The target is a bacterial GatB/YqeY domain-containing protein. Its binding site is a mostly helical surface, where oily side chains lie among serines and charged residues.

Target sequence: MSKLDQLNQDMKTAMKQKDKETLSTVRMLKSALQTEQINKGEELSEEEELTILAREKKQRLESLNEFKAAGRDDLVLKLEKELSVVNNYLPAQLSEDEVRTIVQETIAQTQASSMQDMGKVMGALMPKVKGKADGSLVSSIVKEELNK

The binder is a helical minibinder of 67 residues, which meets the target mainly through its first and third helices.

Starting sequence: EREFIASIYARMEDLMRRAYGGGEDRAAVVRRFRAELDRLFRENRRQTRVIRLVRRQVKRLLAAARQ

A model of the two together, with the target as the first chain:
Amino acid sequence: MSKLDQLNQDMKTAMKQKDKETLSTVRMLKSALQTEQINKGEELSEEEELTILAREKKQRLESLNEFKAAGRDDLVLKLEKELSVVNNYLPAQLSEDEVRTIVQETIAQTQASSMQDMGKVMGALMPKVKGKADGSLVSSIVKEELNK
Amino acid sequence: EREFIASIYARMEDLMRRAYGGGEDRAAVVRRFRAELDRLFRENRRQTRVIRLVRRQVKRLLAAARQ
Repeated sequence: MSKLDQLNQDMKTAMKQKDKETLSTVRMLKSALQTEQINKGEELSEEEELTILAREKKQRLESLNEFKAAGRDDLVLKLEKELSVVNNYLPAQLSEDEVRTIVQETIAQTQASSMQDMGKVMGALMPKVKGKADGSLVSSIVKEELNK
Repeated sequence: EREFIASIYARMEDLMRRAYGGGEDRAAVVRRFRAELDRLFRENRRQTRVIRLVRRQVKRLLAAARQ
């Protein structure tokens, strides 16, 4: 079952339950997928769906960090509820320990030794963690491992 | 700026209630709310980063509500 089909089903459920917060988030995710499907001219692949949903998550995390920096905990709370919904459509997330293991393997594979190699390491990491881990967490772990 | 943002979210809640509560033409509701919200953001003299992020979110919700 496609993510668009899952979103359509969950939209109907949220409408019946009068769950306005879930409904608004589900509609925004559906709109993002529909826009890309129209642009492509055909159905989205599963990988394309996940790329778009991961983008939706990243955009919300970026806003959440800005609202935190501005002291707007009320807006942070709203985004946390949206993120809870978005996460329902993404694959199981990697734990910090799992990310660290992948980072260590990737540093070895790229023969990275310093922060100058950060871009090379991140480029090789992307396919391994896309959609499964927060980019800020991944970046912070890479920095930690390169500075050992 | 808290008071302005609170009024924006109150308007978005009203939009959701009217657009999905039945009884009104959804496209007309969204069109009216878009025009009003665009005016409110234009008239607000403070263009902080928080306000710009809220405006972006409002635009996404308006686009989704039309569908």

Every structure and every effect on binding described here is computed rather than measured. Each trial makes one change to the baseline, the best design so far, and the change is carried forward only if predicted binding improves.

## Trial 1: Gln67Ile

Does the Gln67Ile variant outperform the starting design?

Result: No, it is predicted to bind less well. Gln67, the binder's last residue, lies against target Ser31 and hydrogen-bonds to it. Isoleucine's side chain cannot make that bond, which may explain the loss, although the variant has no reliable modelled pose.

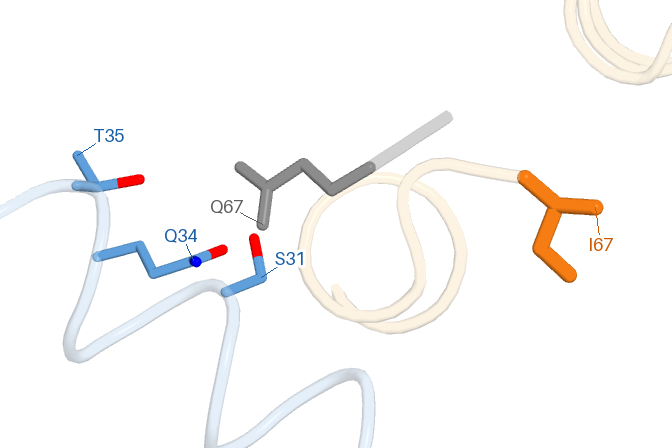
Gln67Ile overlaid on the baseline pose, with the old side chain gray, the new one orange, and target Ser31, Gln34 and Thr35 blue. Here and below, any dashes link polar atoms that lie close in one sampled model; the text follows the consensus of the predictions, so the two can differ.

## Trial 2: Gln57Lys

Does Gln57Lys raise, lower or preserve binding?

Result: It lowers predicted binding sharply. In the third helix, Gln57 rests on target Met28 and hydrogen-bonds to target Glu82. Lysine might seem a natural partner for glutamate, but the variant's placement is uncertain. Repulsion from nearby target Arg60 is one possible cause.

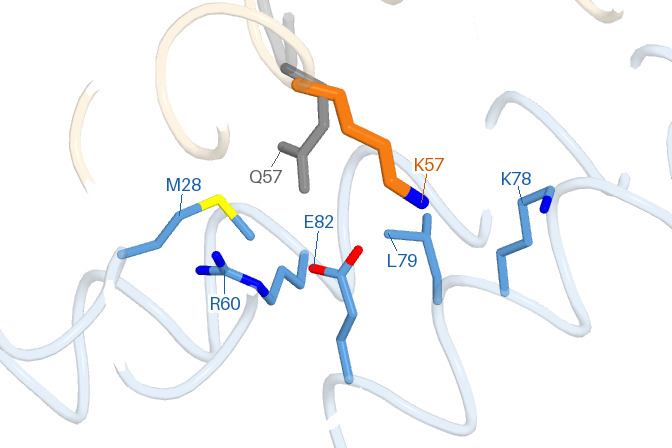
Gln57Lys overlaid on the baseline pose, near target Met28, Arg60 and Glu82.

## Trial 3: Met16Gln

Up, down or flat: how does Met16Gln affect binding?

Result: Up, by a large predicted margin. Met16, in the first helix, simply leans on target Ser24, whereas glutamine hydrogen-bonds to it. An amide probably suits that hydroxyl better than an oily chain does.

Elsewhere, binder Gln67 gains a hydrogen bond to target Thr35, binder Tyr20 leaves target Leu23, and binder Arg26 no longer sits near the like charge of target Arg27. Met16Gln joins the baseline.

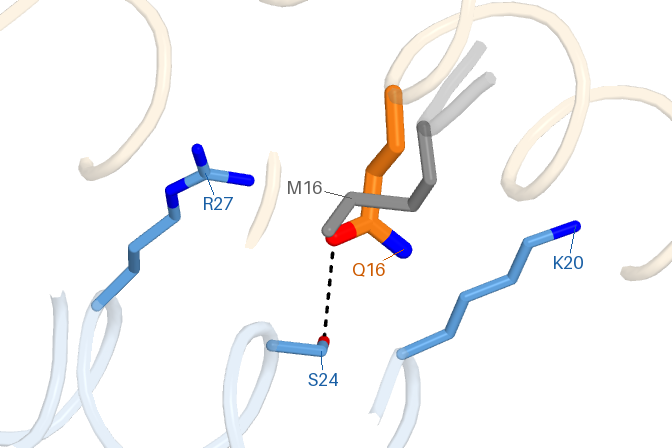
Met16Gln with target Lys20, Ser24 and Arg27.

## Trial 4: Ile5Met

Does Ile5Met bind better than this new baseline?

Result: No, it falls far behind in the prediction. Ile5, early in the first helix, only grazes target Arg72 and Leu75, and methionine yields no dependable pose. Such light contacts do not explain so large a loss, though isoleucine's compact, branched shape may matter.

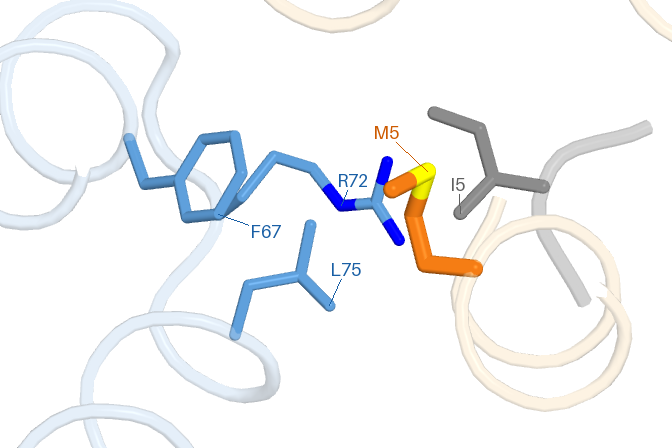
Ile5Met with target Phe67, Arg72 and Leu75.

## Trial 5: Val50Ala

Is binding raised, lowered or preserved by Val50Ala?

Result: Computed binding is greatly lowered. Val50, in the third helix, sits against the ring of target Phe67. The variant cannot be placed with confidence, but alanine is plausibly too short to cover the ring from here.

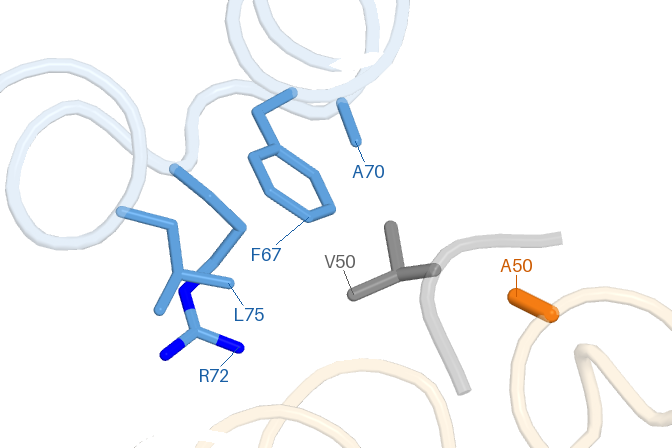
Val50Ala overlaid on the baseline pose, near target Phe67, Ala70 and Leu75.

## Trial 6: Gln67His

Is binding up, down or flat with Gln67His?

Result: Down, with a steep predicted drop. In this baseline, binder Gln67 hydrogen-bonds to target Ser31 and Thr35. Histidine still touches Ser31 but makes neither bond, and binder Leu53 loses contact with target Ser63. The rigid ring apparently cannot put its polar atoms where glutamine does.

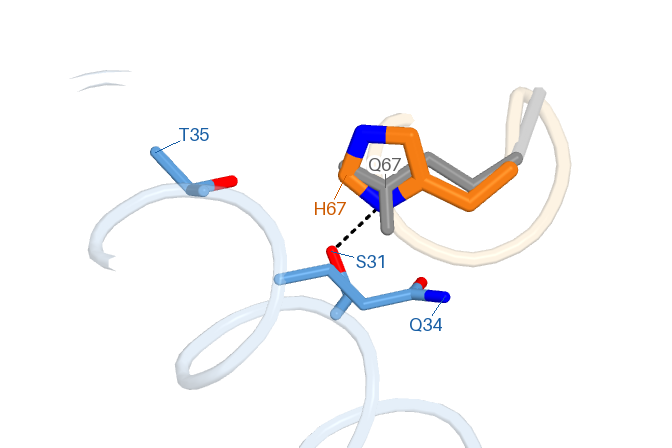
Gln67His with target Ser31, Gln34 and Thr35.

## Trial 7: Gln16Ser

Does the Gln16Ser variant outperform the baseline?

Result: No, it is expected to bind far more weakly. The hydrogen bond from binder Gln16 to target Ser24 disappears, and the new serine merely brushes target Arg27. Polarity alone seems insufficient without the length to reach the partner.

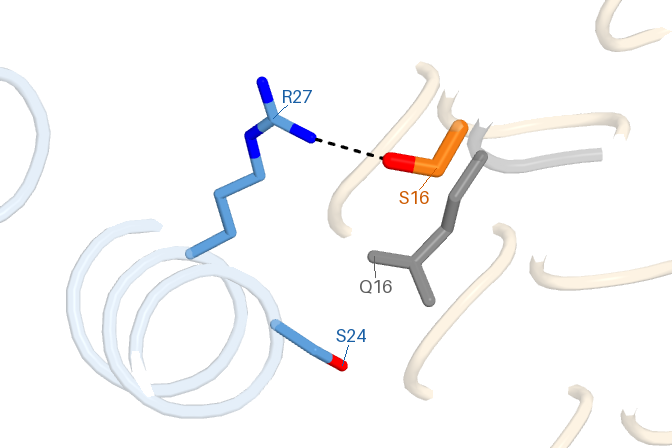
Gln16Ser with target Ser24 and Arg27.

## Trial 8: Ala64Met

Does Ala64Met raise, lower or preserve binding?

Result: It lowers modelled binding substantially. Ala64, near the end of the third helix, nestles against target Arg27 and Met28. Methionine probably overfills a space suited to a methyl group, though there is no trustworthy pose to confirm a clash.

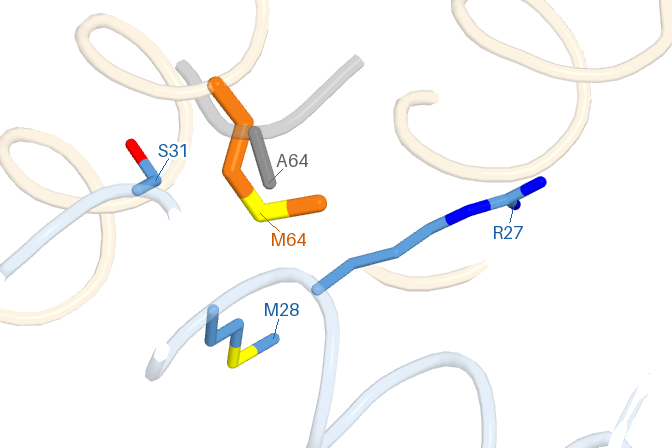
Ala64Met with target Arg27, Met28 and Ser31.

## Trial 9: Glu13Asp

Up, down or flat: where does Glu13Asp take binding?

Result: Far down, according to the prediction. Glu13, in the first helix, forms a salt bridge with target Lys20. Aspartate keeps the charge but is a carbon shorter and less comfortable in a helix. Either difference could matter, and the variant's uncertain pose cannot separate them.

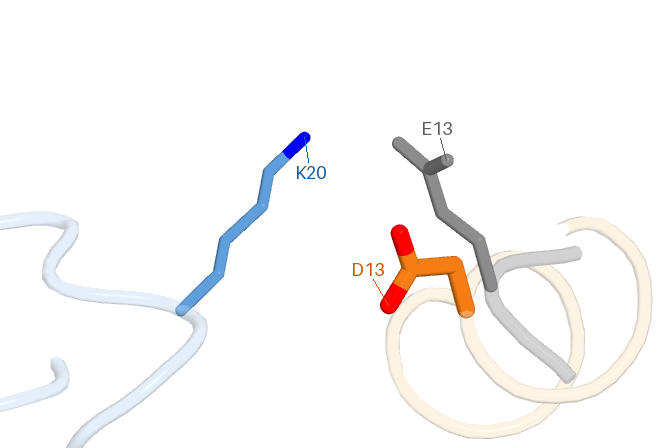
Glu13Asp overlaid on the baseline pose, near target Lys20.

## Trial 10: Leu53Ala

Does Leu53Ala bind better than the baseline?

Result: Yes, it is predicted to outperform it. Leu53, in the third helix, touches target Ser63, Glu66 and Phe67. Alanine gives up Glu66 but keeps the others, while binder Val54 gains contact with target Phe67 and binder Arg60 with target Met28.

The smaller side chain may let the helix settle more snugly. Although binder Glu13 loses its salt bridge to target Lys20, Leu53Ala joins Met16Gln in the baseline.

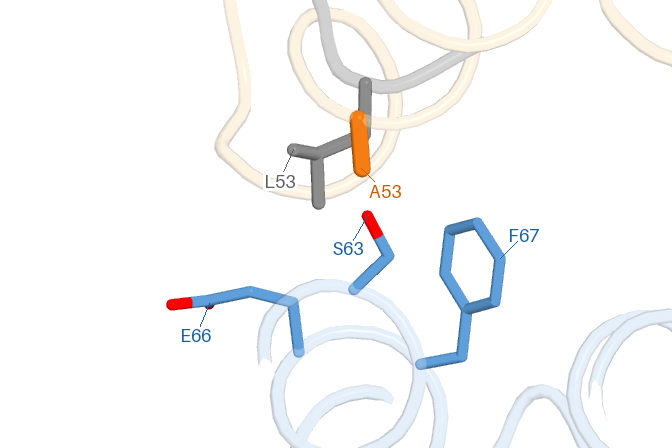
Leu53Ala with target Ser63, Glu66 and Phe67.

## Trial 11: Gln57Arg

Is binding raised, lowered or preserved by Gln57Arg?

Result: Predicted binding is lowered. Arginine replaces glutamine's hydrogen bond to target Glu82 with a salt bridge and touches target Leu79 instead of Met28. It also brings positive charge close to target Arg60. Meanwhile, binder Ala53 loses target Ser63, and binder Arg60 loses target Met28. Repulsion and lost packing seem to outweigh the bridge.

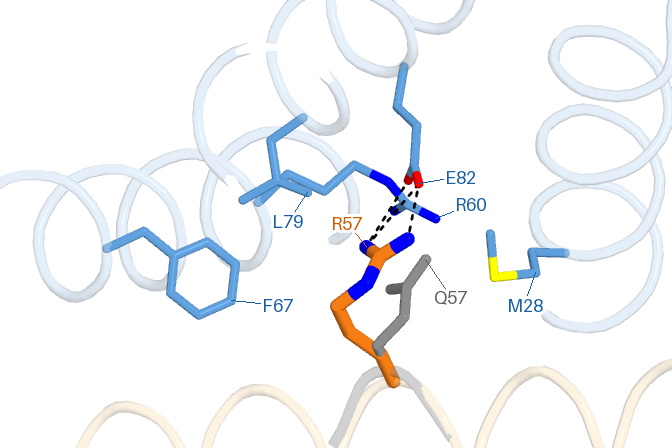
Gln57Arg with target Met28, Arg60, Leu79 and Glu82.

## Trial 12: Tyr20Ala

Is binding up, down or flat with Tyr20Ala?

Result: Down, and the computed loss is large. Tyr20, in the first helix, lies against target Arg27. Aromatic rings offer arginine a broad, favorable surface, and alanine likely removes that support, though its pose is unresolved.

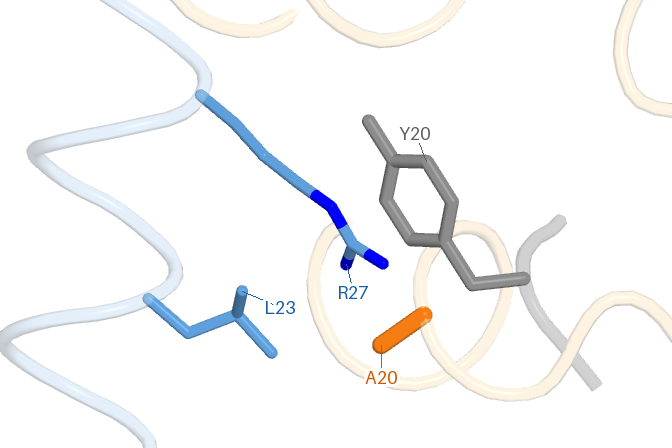
Tyr20Ala with target Leu23 and Arg27.

## Trial 13: Leu61Ala

Does the Leu61Ala variant outperform the baseline?

Result: No, its predicted binding is much weaker. Leu61, in the third helix, presses on target Met28, which alanine hardly reaches. Binder Gln57 also loses contact with that methionine, and binder Gln16 loses its hydrogen bond to target Ser24. Trimming this far appears to unsettle neighboring interactions.

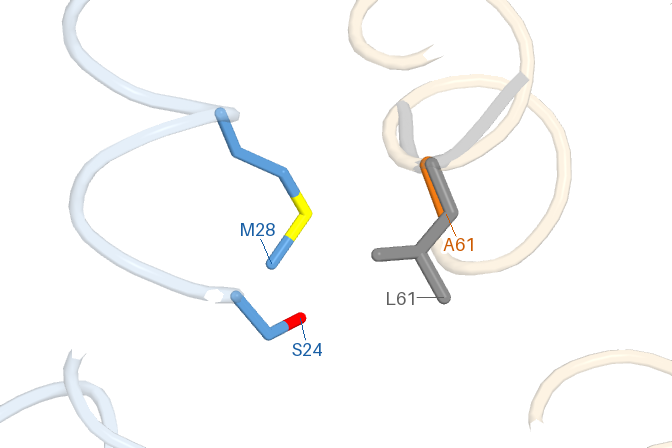
Leu61Ala with target Ser24 and Met28.

## Trial 14: Gln16Ile

Does Gln16Ile raise, lower or preserve binding?

Result: It lowers expected binding by a wide margin. Isoleucine has no polar group to take over binder Gln16's hydrogen bond to target Ser24. No convincing pose emerges, but the outcome fits the weaker showing of methionine, also nonpolar, at this position.

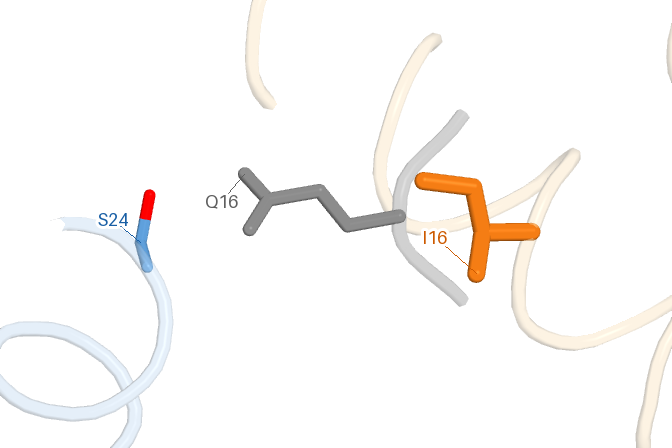
Gln16Ile overlaid on the baseline pose, near target Ser24.

## Trial 15: Ser7Phe

Up, down or flat: how does Ser7Phe affect binding?

Result: Flat, with predicted binding about the same. Neither serine nor phenylalanine makes lasting contact with the target from this first-helix position, which probably explains why the extra bulk is tolerated. The baseline keeps Ser7.

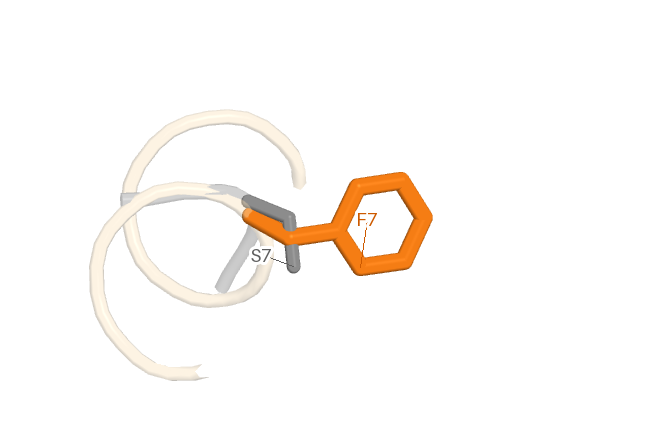
Ser7Phe, with no target residue close enough to be drawn.

## Trial 16: Ile5Phe

Does Ile5Phe bind better than the baseline?

Result: No, it is modelled to bind far less well. In the current baseline, binder Ile5 rests on target Leu75. Phenylalanine lies against target Arg72 instead. Binder Gln16 gains packing against target Ser24, but binder Gln57 loses target Met28. As with methionine, a longer side chain seems a poor substitute for isoleucine's shape.

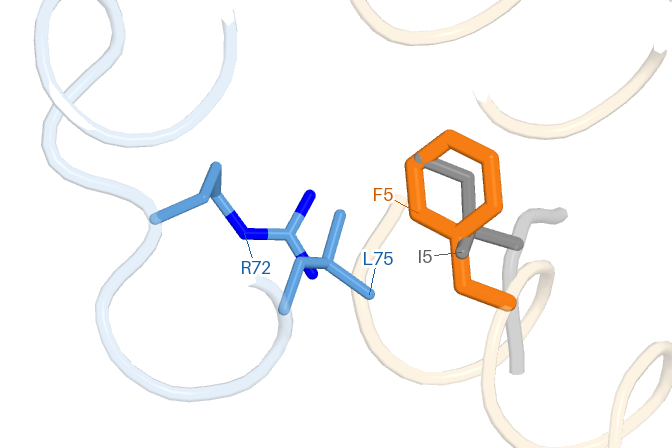
Ile5Phe with target Arg72 and Leu75.

## Trial 17: Gln67Lys

Is binding raised, lowered or preserved by Gln67Lys?

Result: Predicted binding is lowered sharply. Binder Gln67 only skims target Lys30 and Gln34 in this baseline, so lost contacts explain little. A positive charge near that target lysine could be unfavorable, but the variant's placement is too uncertain to tell.

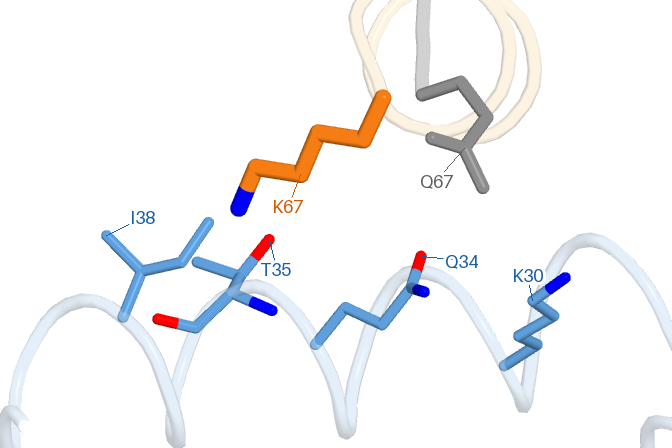
Gln67Lys overlaid on the baseline pose, near target Lys30, Gln34 and Thr35.

## Trial 18: Gln16Arg

Is binding up, down or flat with Gln16Arg?

Result: Down in the prediction. Like glutamine, arginine hydrogen-bonds to target Ser24, which may be why it costs less than serine or isoleucine. However, binder Gln57 and Leu61 both lose their packing against target Met28, suggesting that the larger, charged side chain disturbs the fit nearby.

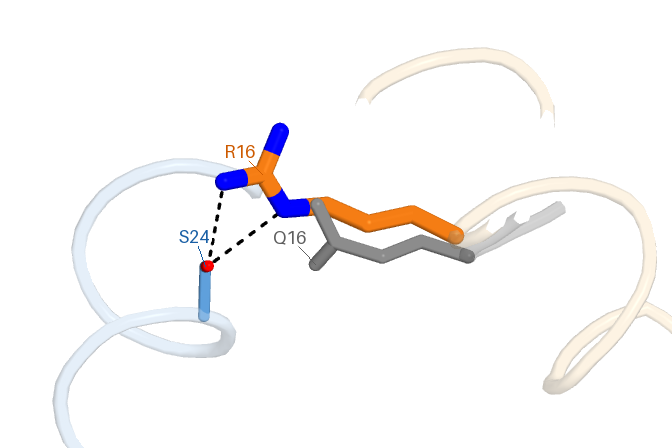
Gln16Arg with target Ser24.

## Trial 19: Leu61Val

Does the Leu61Val variant outperform the baseline?

Result: Yes, it is predicted to bind better. Valine only grazes target Met28, where leucine sits firmly, and binder Gln57 loses its contact with that methionine too. These contacts do not explain the gain. Unlike alanine at this position, however, valine preserves the hydrogen bond between binder Gln16 and target Ser24. Leu61Val is carried forward.

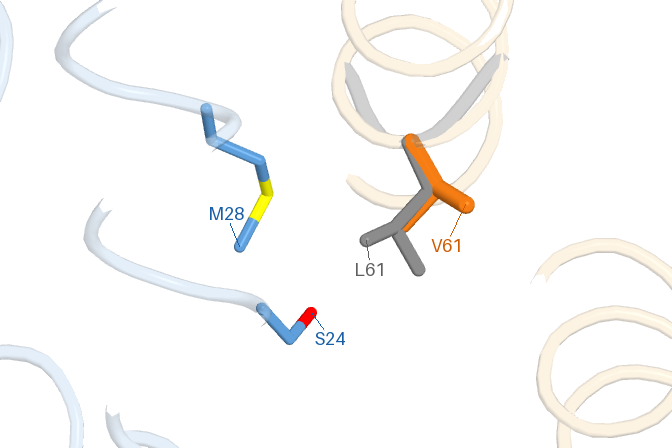
Leu61Val with target Ser24 and Met28.

## The best design

The top-ranked variant combines Met16Gln, Leu53Ala and Leu61Val. It is predicted to bind far better than the starting design, and its interface is modelled with confidence.

Final sequence: EREFIASIYARMEDLQRRAYGGGEDRAAVVRRFRAELDRLFRENRRQTRVIRAVRRQVKRVLAAARQ

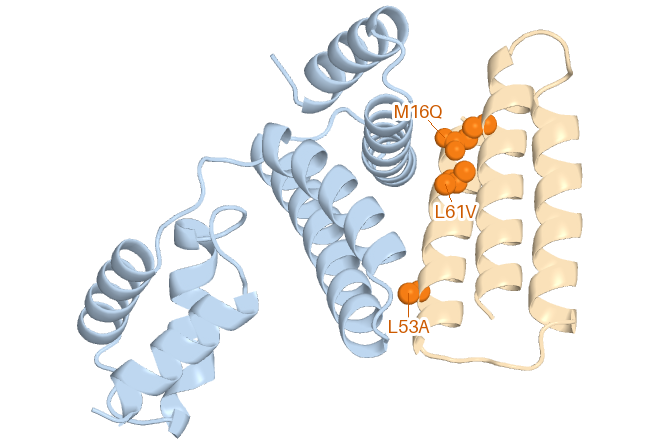
The final complex, with the target pale blue, the binder pale orange, and the side chains from Met16Gln, Leu53Ala and Leu61Val as orange spheres.

## What this target wants

The predictions favor closely sized side chains over the target's oily patches. Binder Val50, Ala53 and Val54 cover target Phe67, while binder Ile5 and Tyr9 meet target Leu75. Position 50 does better with valine than alanine, position 53 with alanine than leucine, and position 5 with isoleucine than methionine or phenylalanine. Around target Arg27 and Met28, the favored binder residues are an aromatic tyrosine at 20, a small alanine at 64 and an intermediate valine at 61.

At the polar contacts, the predictions favor glutamine, which combines reach and hydrogen bonding with no charge. Binder Gln16 pairs with target Ser24, binder Gln57 with target Glu82, and binder Gln67 with target Ser31, although that last contact varies between models.

The changes to avoid, on these predictions, are positive charges in place of those glutamines, short or nonpolar side chains at binder position 16, histidine or isoleucine at 67, and aspartate at 13. Extra bulk at 5 or 64 is also disfavored, as is trimming 20, 50 or 61 down to alanine.